A histidine on a strand of the phosphatase NudJ, from Gammaproteobacteria, is the landmark of this site: a leucine and several aromatic side chains of the starting design, a helical minibinder of 94 residues, gather around its ring. All structures here are computed, and each change in binding is a model's judgement of the predicted interface, not a measurement.

The target sequence is: MIATIAQDSPRWRPNATVAAVIADGDRFLLVEESDPSTGATVFNQPAGHLEPGEGLIAAVEREVLEETRWHCHVSNYLGVALYTGGNGVTYLRHTFVATALTHDPTKALDPSIIAVHWFSLDEIRHRSQQLRSPLVYKAIEQFIKGQWAPLSLVVDL

The starting binder is: QHHHHRSAAAQFFREFLRLLLRILRENGQAALEQLRERFGGNAFGYYASYASRHGLSREFDQLAAIFRRSPNREEAIAAIEDLLREFEREHRRQ

A model of the two together, with the target as the first chain:
Amino acid sequence: MIATIAQDSPRWRPNATVAAVIADGDRFLLVEESDPSTGATVFNQPAGHLEPGEGLIAAVEREVLEETRWHCHVSNYLGVALYTGGNGVTYLRHTFVATALTHDPTKALDPSIIAVHWFSLDEIRHRSQQLRSPLVYKAIEQFIKGQWAPLSLVVDL
Amino acid sequence: QHHHHRSAAAQFFREFLRLLLRILRENGQAALEQLRERFGGNAFGYYASYASRHGLSREFDQLAAIFRRSPNREEAIAAIEDLLREFEREHRRQ
């Protein structure tokens, strides 16, 4: 039974990801990355897949550090979004609010990251067609509207 | 309701101190200087509202003082370790 499932029709699942909205004054921390299938440059929050055995908050801290070289403090939950992209992949994205604490620019960024930016809201709006997905701007809107939930909603057993 | 607020805030502060210790232990003196800029003066305001709402003003004032007066990373670590021990003693059962 298990071998048949693994061979022919594995259970469908979305890609579980985490992301962080990080603001400093009127600017937001975004990463510039390249889509390997198209070569297009897109902008996203620091974000990535949840790894086996990893808690959600730890995953946010890891992804922010790896992609931007910022240590951060996660303070709130913004929510979960379900999104299916043009490639047919469905993402279950958990977005958090975090504060950038310290930066070590001497270490290399992840190879997938072209650059790290602190963009104003106007700069993000001007780049709306280059955002990785509609979730990027939606998360910033939720942050601005104060739609922040307590971290106690996030249970890591 | 009262107990819920105090317990969650205590957990938040404990985990924040542990994060700061990890950052300071794993990074050089430049990390202390960056934390000092954020938490040693009025720029500490990111957390001042939280502290006021949750009855942690004394604890965050102590942390700010540590960043203002610690001359080096090792002394900052020791002072934060002391603060964490004192805080845990006061808030053991939440």

That histidine is target His73, met by binder Phe12, Phe16, Leu19 and Tyr47. The binder's second helix lies along target Ala100 to His103. Mutations are always in the binder, and each variant is built on and compared with the reference, the best design so far.

What is the predicted binding consequence of Phe16Ile + Leu19Tyr + Arg22Lys? Binding is greatly reduced. In the reference, binder Phe16 and Leu19 rest against target His73, while binder Arg22 forms a salt bridge with target Glu61. Reshaping this face of the first helix may spoil its fit, but the variant cannot be placed reliably, so its contacts are unknown.

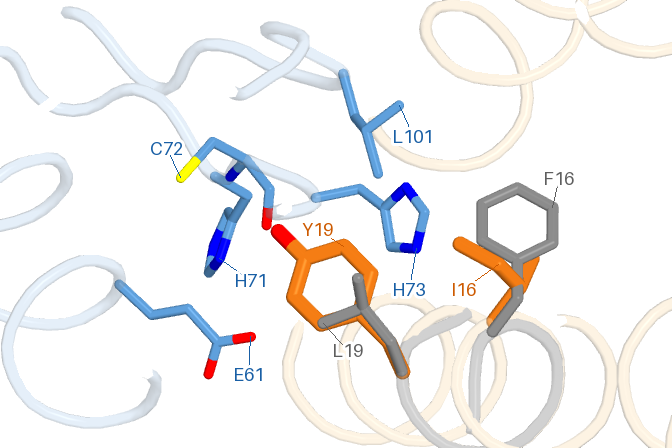
Leu19Tyr and Phe16Ile are overlaid on the reference pose near target His73, with old side chains gray, new ones orange and target residues blue. These views use one predicted model apiece and draw its polar contacts as dashes; only those that persist from model to model count as bonds in the text.

Does Phe12Gln + Gly41Arg + Tyr47Phe bring about stronger predicted binding than the reference? No, binding weakens sharply. Binder Phe12 lies against target His73 and Ser75, binder Tyr47 hydrogen-bonds to that histidine, and the binder's loop residue Gly41 has no steady partner. Phenylalanine lacks tyrosine's hydroxyl, but with no dependable structure the loss cannot be assigned to any one mutation.

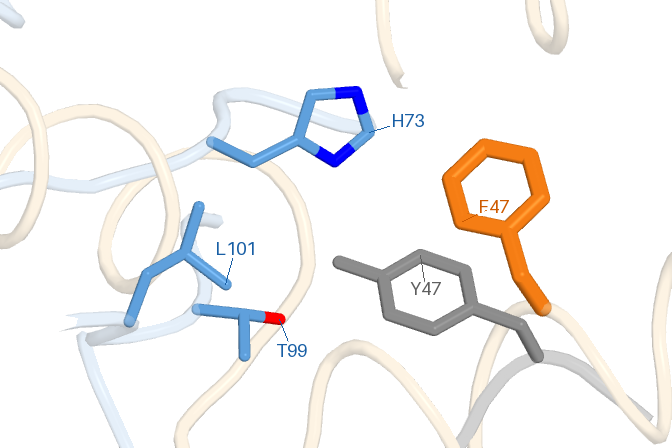
Tyr47Phe is overlaid on the reference pose beside target His73, Thr99 and Leu101.

Before Leu19Phe + Leu20Asn + Leu35Ala goes on the order sheet, is it expected to hurt binding? Yes, predicted binding suffers badly. These leucines touch target His73, Leu101 (only lightly) and Thr102, respectively. The variant's position is unresolved, though a polar asparagine and a small alanine plausibly thin the hydrophobic surface offered by the first two helices.

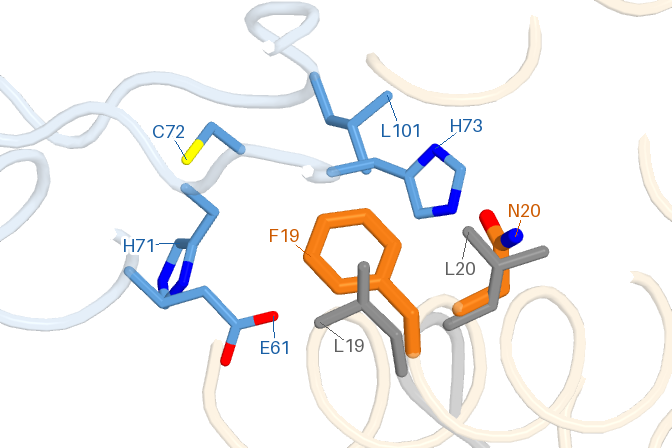
Leu19Phe and Leu20Asn are set on the reference pose near target His73 and Leu101.

How does Gln34Tyr + Arg38Trp + Tyr47Gln affect modelled binding? It falls steeply. Binder Arg38 pairs with target Asp24 and hydrogen-bonds to the backbone of target Ala100, while binder Gln34 bonds to the backbone of target His103. Tryptophan cannot supply that salt bridge, and glutamine at binder position 47 offers target His73 no ring. Either loss could help explain why no convincing complex emerges.

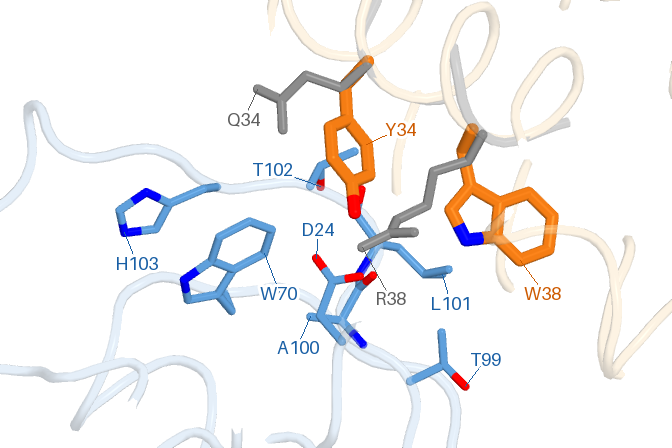
Gln34Tyr and Arg38Trp are overlaid on the reference pose by target Asp24, Ala100 and His103.

Is Phe12Ile + Ile23Asp + Gln34Arg predicted to bind more strongly than the reference? No, it is far weaker. The original side chains lean on target His73 and Ser75, His71, and Thr102, respectively. Aspartate puts a charge where binder Ile23 provides nonpolar packing, which may be costly, although the model gives no trustworthy arrangement to check this against.

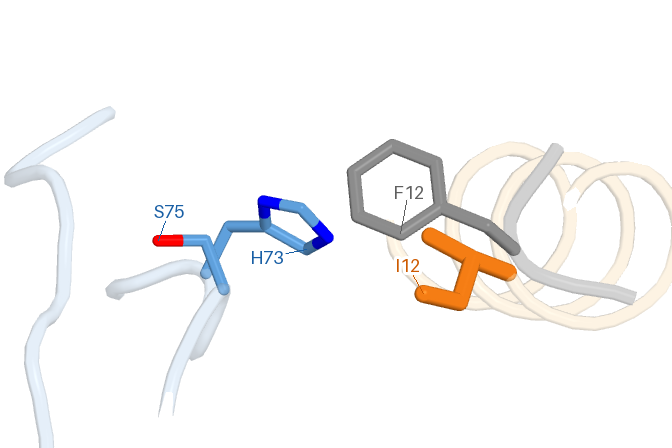
Phe12Ile is set on the reference pose next to target His73 and Ser75.

Would ordering Arg22Trp + Phe39Leu + Tyr47Glu mean giving up predicted binding? Yes, a great deal. The mutations remove the charge that pairs with target Glu61 and the rings that meet target Leu101 and His73. No new contacts can be read with confidence, but glutamate seems a poor substitute for a broad aromatic face against histidine.

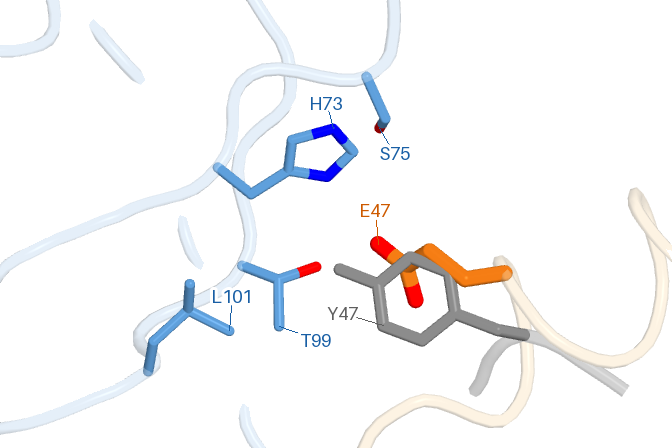
Tyr47Glu is overlaid on the reference pose among target His73, Ser75, Thr99 and Leu101.

What does Arg22Tyr + Gln34Thr + Leu35Trp do to computed binding? It reduces it greatly. Binder Gln34 and Leu35 both sit against target Thr102. Threonine may be too short to reach the backbone of target His103, tryptophan may crowd the second helix, and tyrosine cannot keep the salt bridge to target Glu61. These remain inferences, since the variant's placement is uncertain.

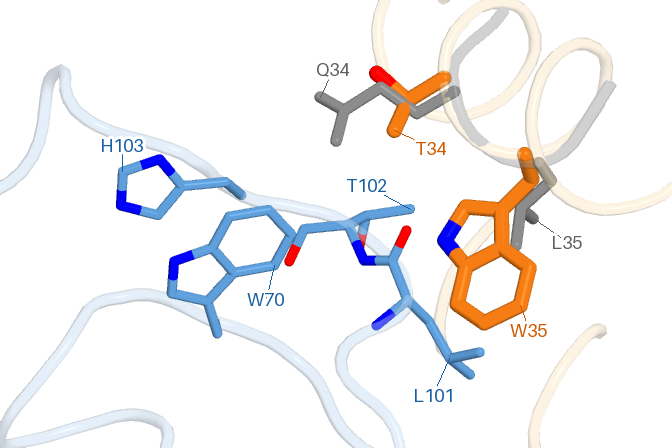
Leu35Trp and Gln34Thr are set on the reference pose near target Leu101, Thr102 and His103.

Does Phe16Tyr + Arg22Phe + Tyr46Phe strengthen predicted binding? No, it weakens markedly. Binder Phe16 gains a hydroxyl where it meets target His73, binder Arg22 loses the charge facing target Glu61, and binder Tyr46 has no consistent contact to lose. Burying an unpaired hydroxyl can be expensive, but no reliable complex shows whether that happens here.

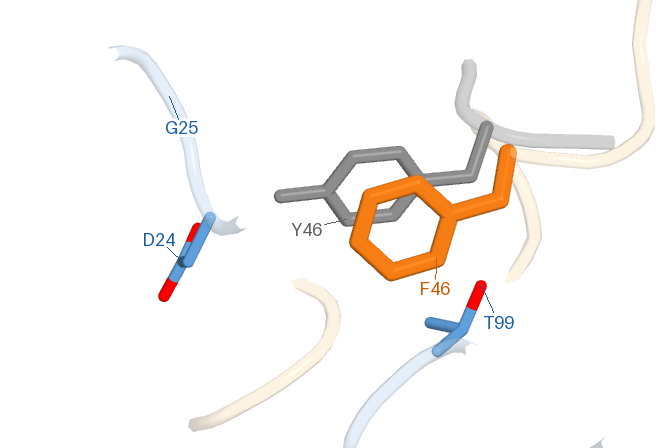
Tyr46Phe is overlaid on the reference pose with target Asp24, Gly25 and Thr99.

Before Phe12Gln + Phe16Met + Gln29Glu is ordered, should we expect it to hurt binding? Yes, predicted binding suffers. Both phenylalanines beside target His73 become flexible chains, while binder Gln29 has no lasting target contact in the reference. Losing the rings together may leave the histidine poorly covered, although the new arrangement is uncertain.

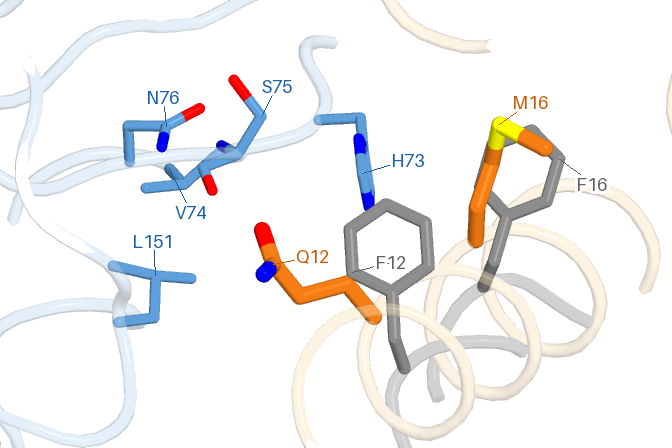
Phe12Gln and Phe16Met appear with target His73, Ser75 and Leu151.

What is the modelled effect of Phe12Leu + Asn27Leu + Tyr46Lys on binding? Binding is much reduced, and the starting design remains the reference. Leucine cannot reproduce the hydrogen bond from binder Asn27 to target His71, and at binder position 12 it offers less surface to target His73 and Ser75. Without a credible placement, the lysine's role is unknown.

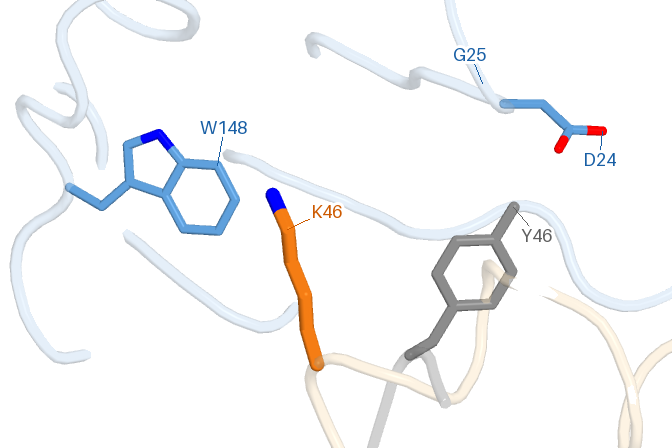
Tyr46Lys is set on the reference pose near target Asp24, Gly25 and Trp148.

Does Ala8Glu + Phe12Gln + Asn27Tyr bring about stronger predicted binding? Yes, much stronger, and this variant becomes the reference. Where alanine had no steady contact, binder Glu8 rests on target Pro150 and hydrogen-bonds to the backbone of target Leu151 and Ser152, as well as the serine side chain. A carboxylate suits such backbone amides and hydroxyls. Binder Gln12 makes a backbone hydrogen bond with target His73 and touches target Ser75 and Leu151. Binder Tyr27 lies against target His71, replacing the asparagine's hydrogen bond with packing.

Elsewhere, binder Phe16, Leu19 and Leu20 close around target Leu101. Binder Phe39 leaves that leucine, binder Ile23 leaves target His71, and binder Tyr47 loses its hydrogen bond to target His73. Phe12Gln also appears in two weaker variants, so the credit belongs to the combination.

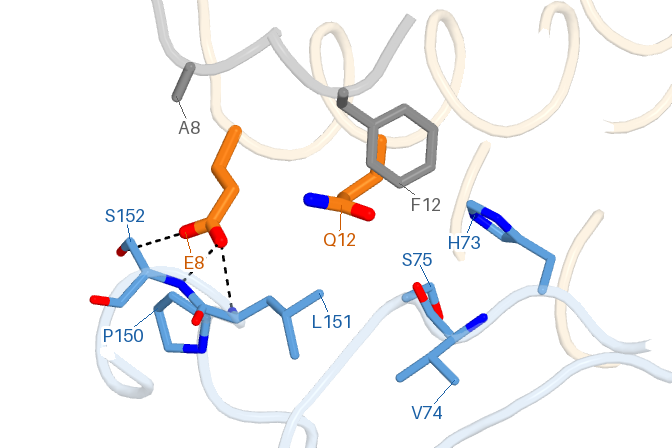
Phe12Gln and Ala8Glu appear with target His73, Ser75, Pro150, Leu151 and Ser152.

Before Leu19Val + Gly45Ser + Tyr46Asn goes on the order sheet, is it expected to hurt binding? No, it is predicted to help, and all three mutations are carried forward. Binder Tyr46, which by now lies against target Ala23, Phe28, Phe143 and Trp148, becomes an asparagine that keeps target Phe143 and hydrogen-bonds to the backbone of target Gly25. A compact amide may suit this loop better than a large ring. Binder Val19 retains the leucine's partners, and binder Ser45 only grazes target Gly25. Binder Ala43 and Tyr47 also gain contact with target Asp24 and Ser75, respectively.

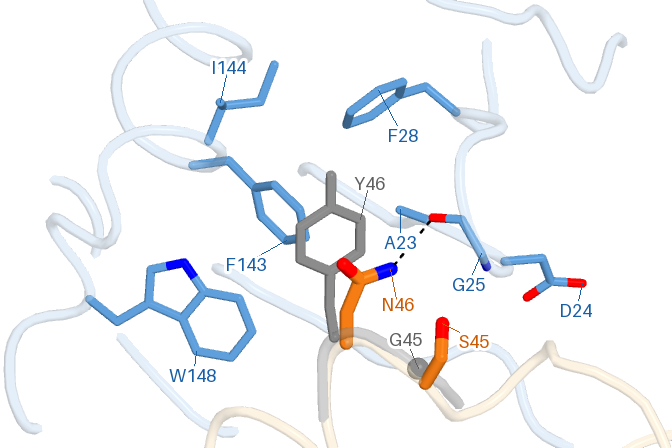
Tyr46Asn and Gly45Ser are shown among target Ala23, Gly25, Phe28, Phe143 and Trp148.

What is the predicted binding consequence of Ile23Leu + Gly40Ala + Tyr47Phe? Binding is enhanced, giving a new reference. Binder Leu23 keeps target Leu101 and Thr102 and adds target His71, perhaps because leucine branches farther from the backbone. Binder Phe47 meets target His73 as well as Ser75, and the hydroxyl it lacks was no longer bonded to that histidine. Binder Ala40 has no regular target partner but may steady its helix.

Nearby, binder Phe16 reaches target Thr99, and binder Asn46 bonds to the backbone of target Ala23. Binder Val19 and Arg38 give up packing against target His73 and Ala100, respectively.

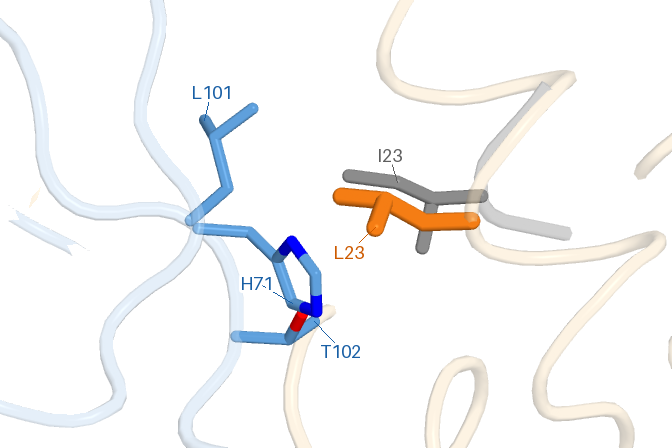
Ile23Leu is shown beside target His71, Leu101 and Thr102.

Is Gln1Asn + Gly41Arg + Arg68Asp predicted to bind more strongly? No, it roughly matches the reference, which stays. Binder Arg41 gains a salt bridge to target Asp24, while the other two positions make no stable target contact. The gain may be offset as binder Gln12 leaves target Leu151 and binder Asn42 loses its backbone hydrogen bond with target Gly25.

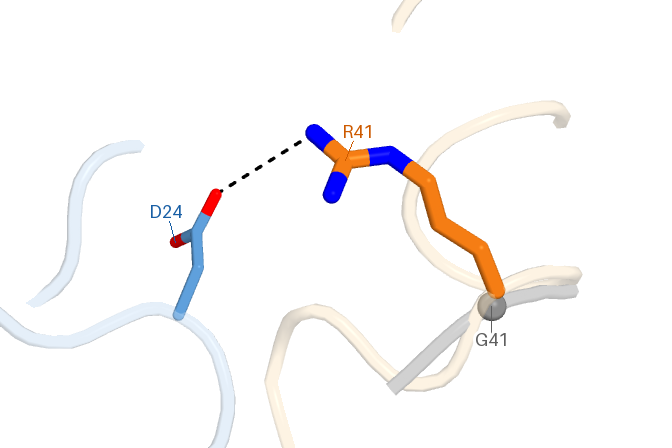
Gly41Arg is shown with target Asp24.

Would ordering Phe16Ser + Arg38Tyr + Phe44Asn mean giving up predicted binding? Yes, it suffers severely. Binder Phe16 and Phe44 both cover target Thr99 and Leu101, and binder Arg38 ties target Asp24 to the backbone of target Ala100 and Leu101. The variant finds no convincing position, plausibly because it sheds both the hydrophobic cover and the charged anchor.

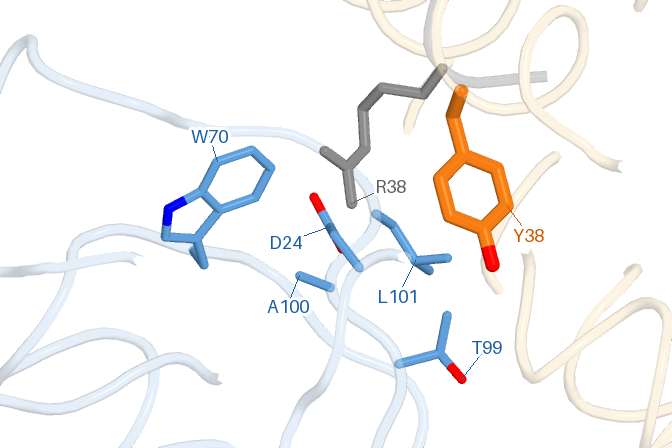
Arg38Tyr is overlaid on the reference pose by target Asp24, Trp70, Ala100 and Leu101.

How does Phe16Asn + Ala43Gln + Phe44Gln affect modelled binding? It drops greatly. Binder Arg38 is retained this time, but amides replace the rings over target Thr99 and Leu101, and a longer side chain replaces the alanine against target Asp24. The geometry is uncertain, so lost nonpolar packing is a likely cause and crowding a possible one.

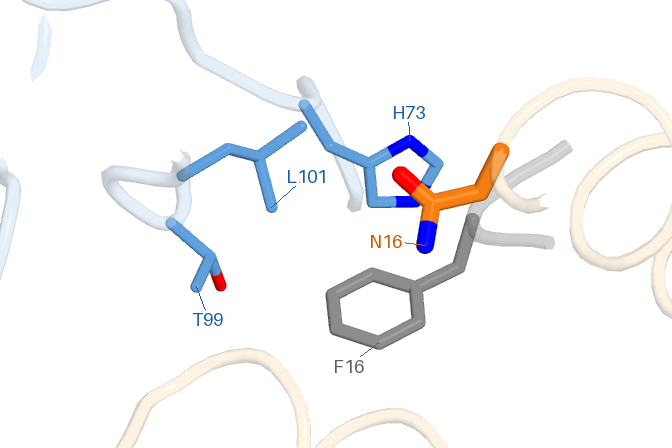
Phe16Asn appears with target His73, Thr99 and Leu101.

Does Ser7Arg + Gly41Arg + Gln62Glu strengthen predicted binding? No, it is about level with the reference, and the mutations are not kept. Binder positions 7 and 62 have no steady target partner before or after. Binder Arg41 again pairs with target Asp24, and binder Asn42 again loses its backbone bond to target Gly25, suggesting that the arginine trades one interaction for another.

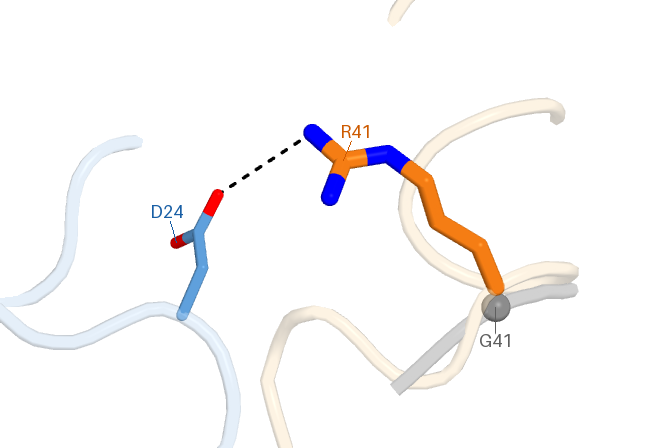
Gly41Arg is drawn beside target Asp24.

The best design overall carries Ala8Glu + Phe12Gln + Leu19Val + Ile23Leu + Asn27Tyr + Gly40Ala + Gly45Ser + Tyr46Asn + Tyr47Phe. Its interface is modelled with confidence, and it is predicted to bind far better than the start.

Its sequence is: QHHHHRSEAAQQFREFLRVLLRLLREYGQAALEQLRERFAGNAFSNFASYASRHGLSREFDQLAAIFRRSPNREEAIAAIEDLLREFEREHRRQ

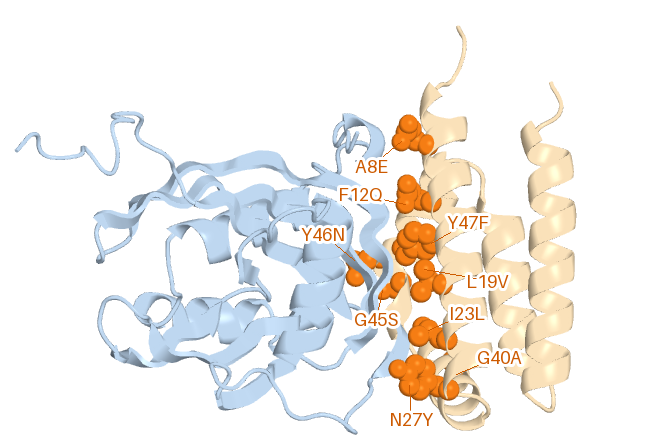
The whole final complex shows the target in pale blue and the binder in pale orange, with side chains that differ from the start as orange spheres.

For this target, the predictions favor a hydrophobic centre with polar anchors around it. Binder Phe16, Val19, Leu20, Leu23, Leu35 and Phe44 surround target Leu101, while the rings of binder Phe16 and Phe47 meet target His73. At the edges, binder Tyr27 both packs against and hydrogen-bonds to target His71 and Asp104, and binder Tyr50 rests on target Asn76 and Trp148.

The favored anchors are a carboxylate at binder position 8 for target Ser152, an amide at binder position 12 for target His73, and arginine at binder position 38 for target Asp24 and the nearby backbone. Amides also suit the target's backbone elsewhere: binder Gln34 reaches target His103, and binder Asn46 reaches target Ala23 and Gly25.

The predictions disfavor combinations that put small or polar residues in the hydrophobic centre or replace binder Arg38 with an aromatic residue, and they show no net reward for an extra salt bridge to target Asp24 that comes with a lost backbone bond. Because every variant changes several residues, these preferences are best supported as a set.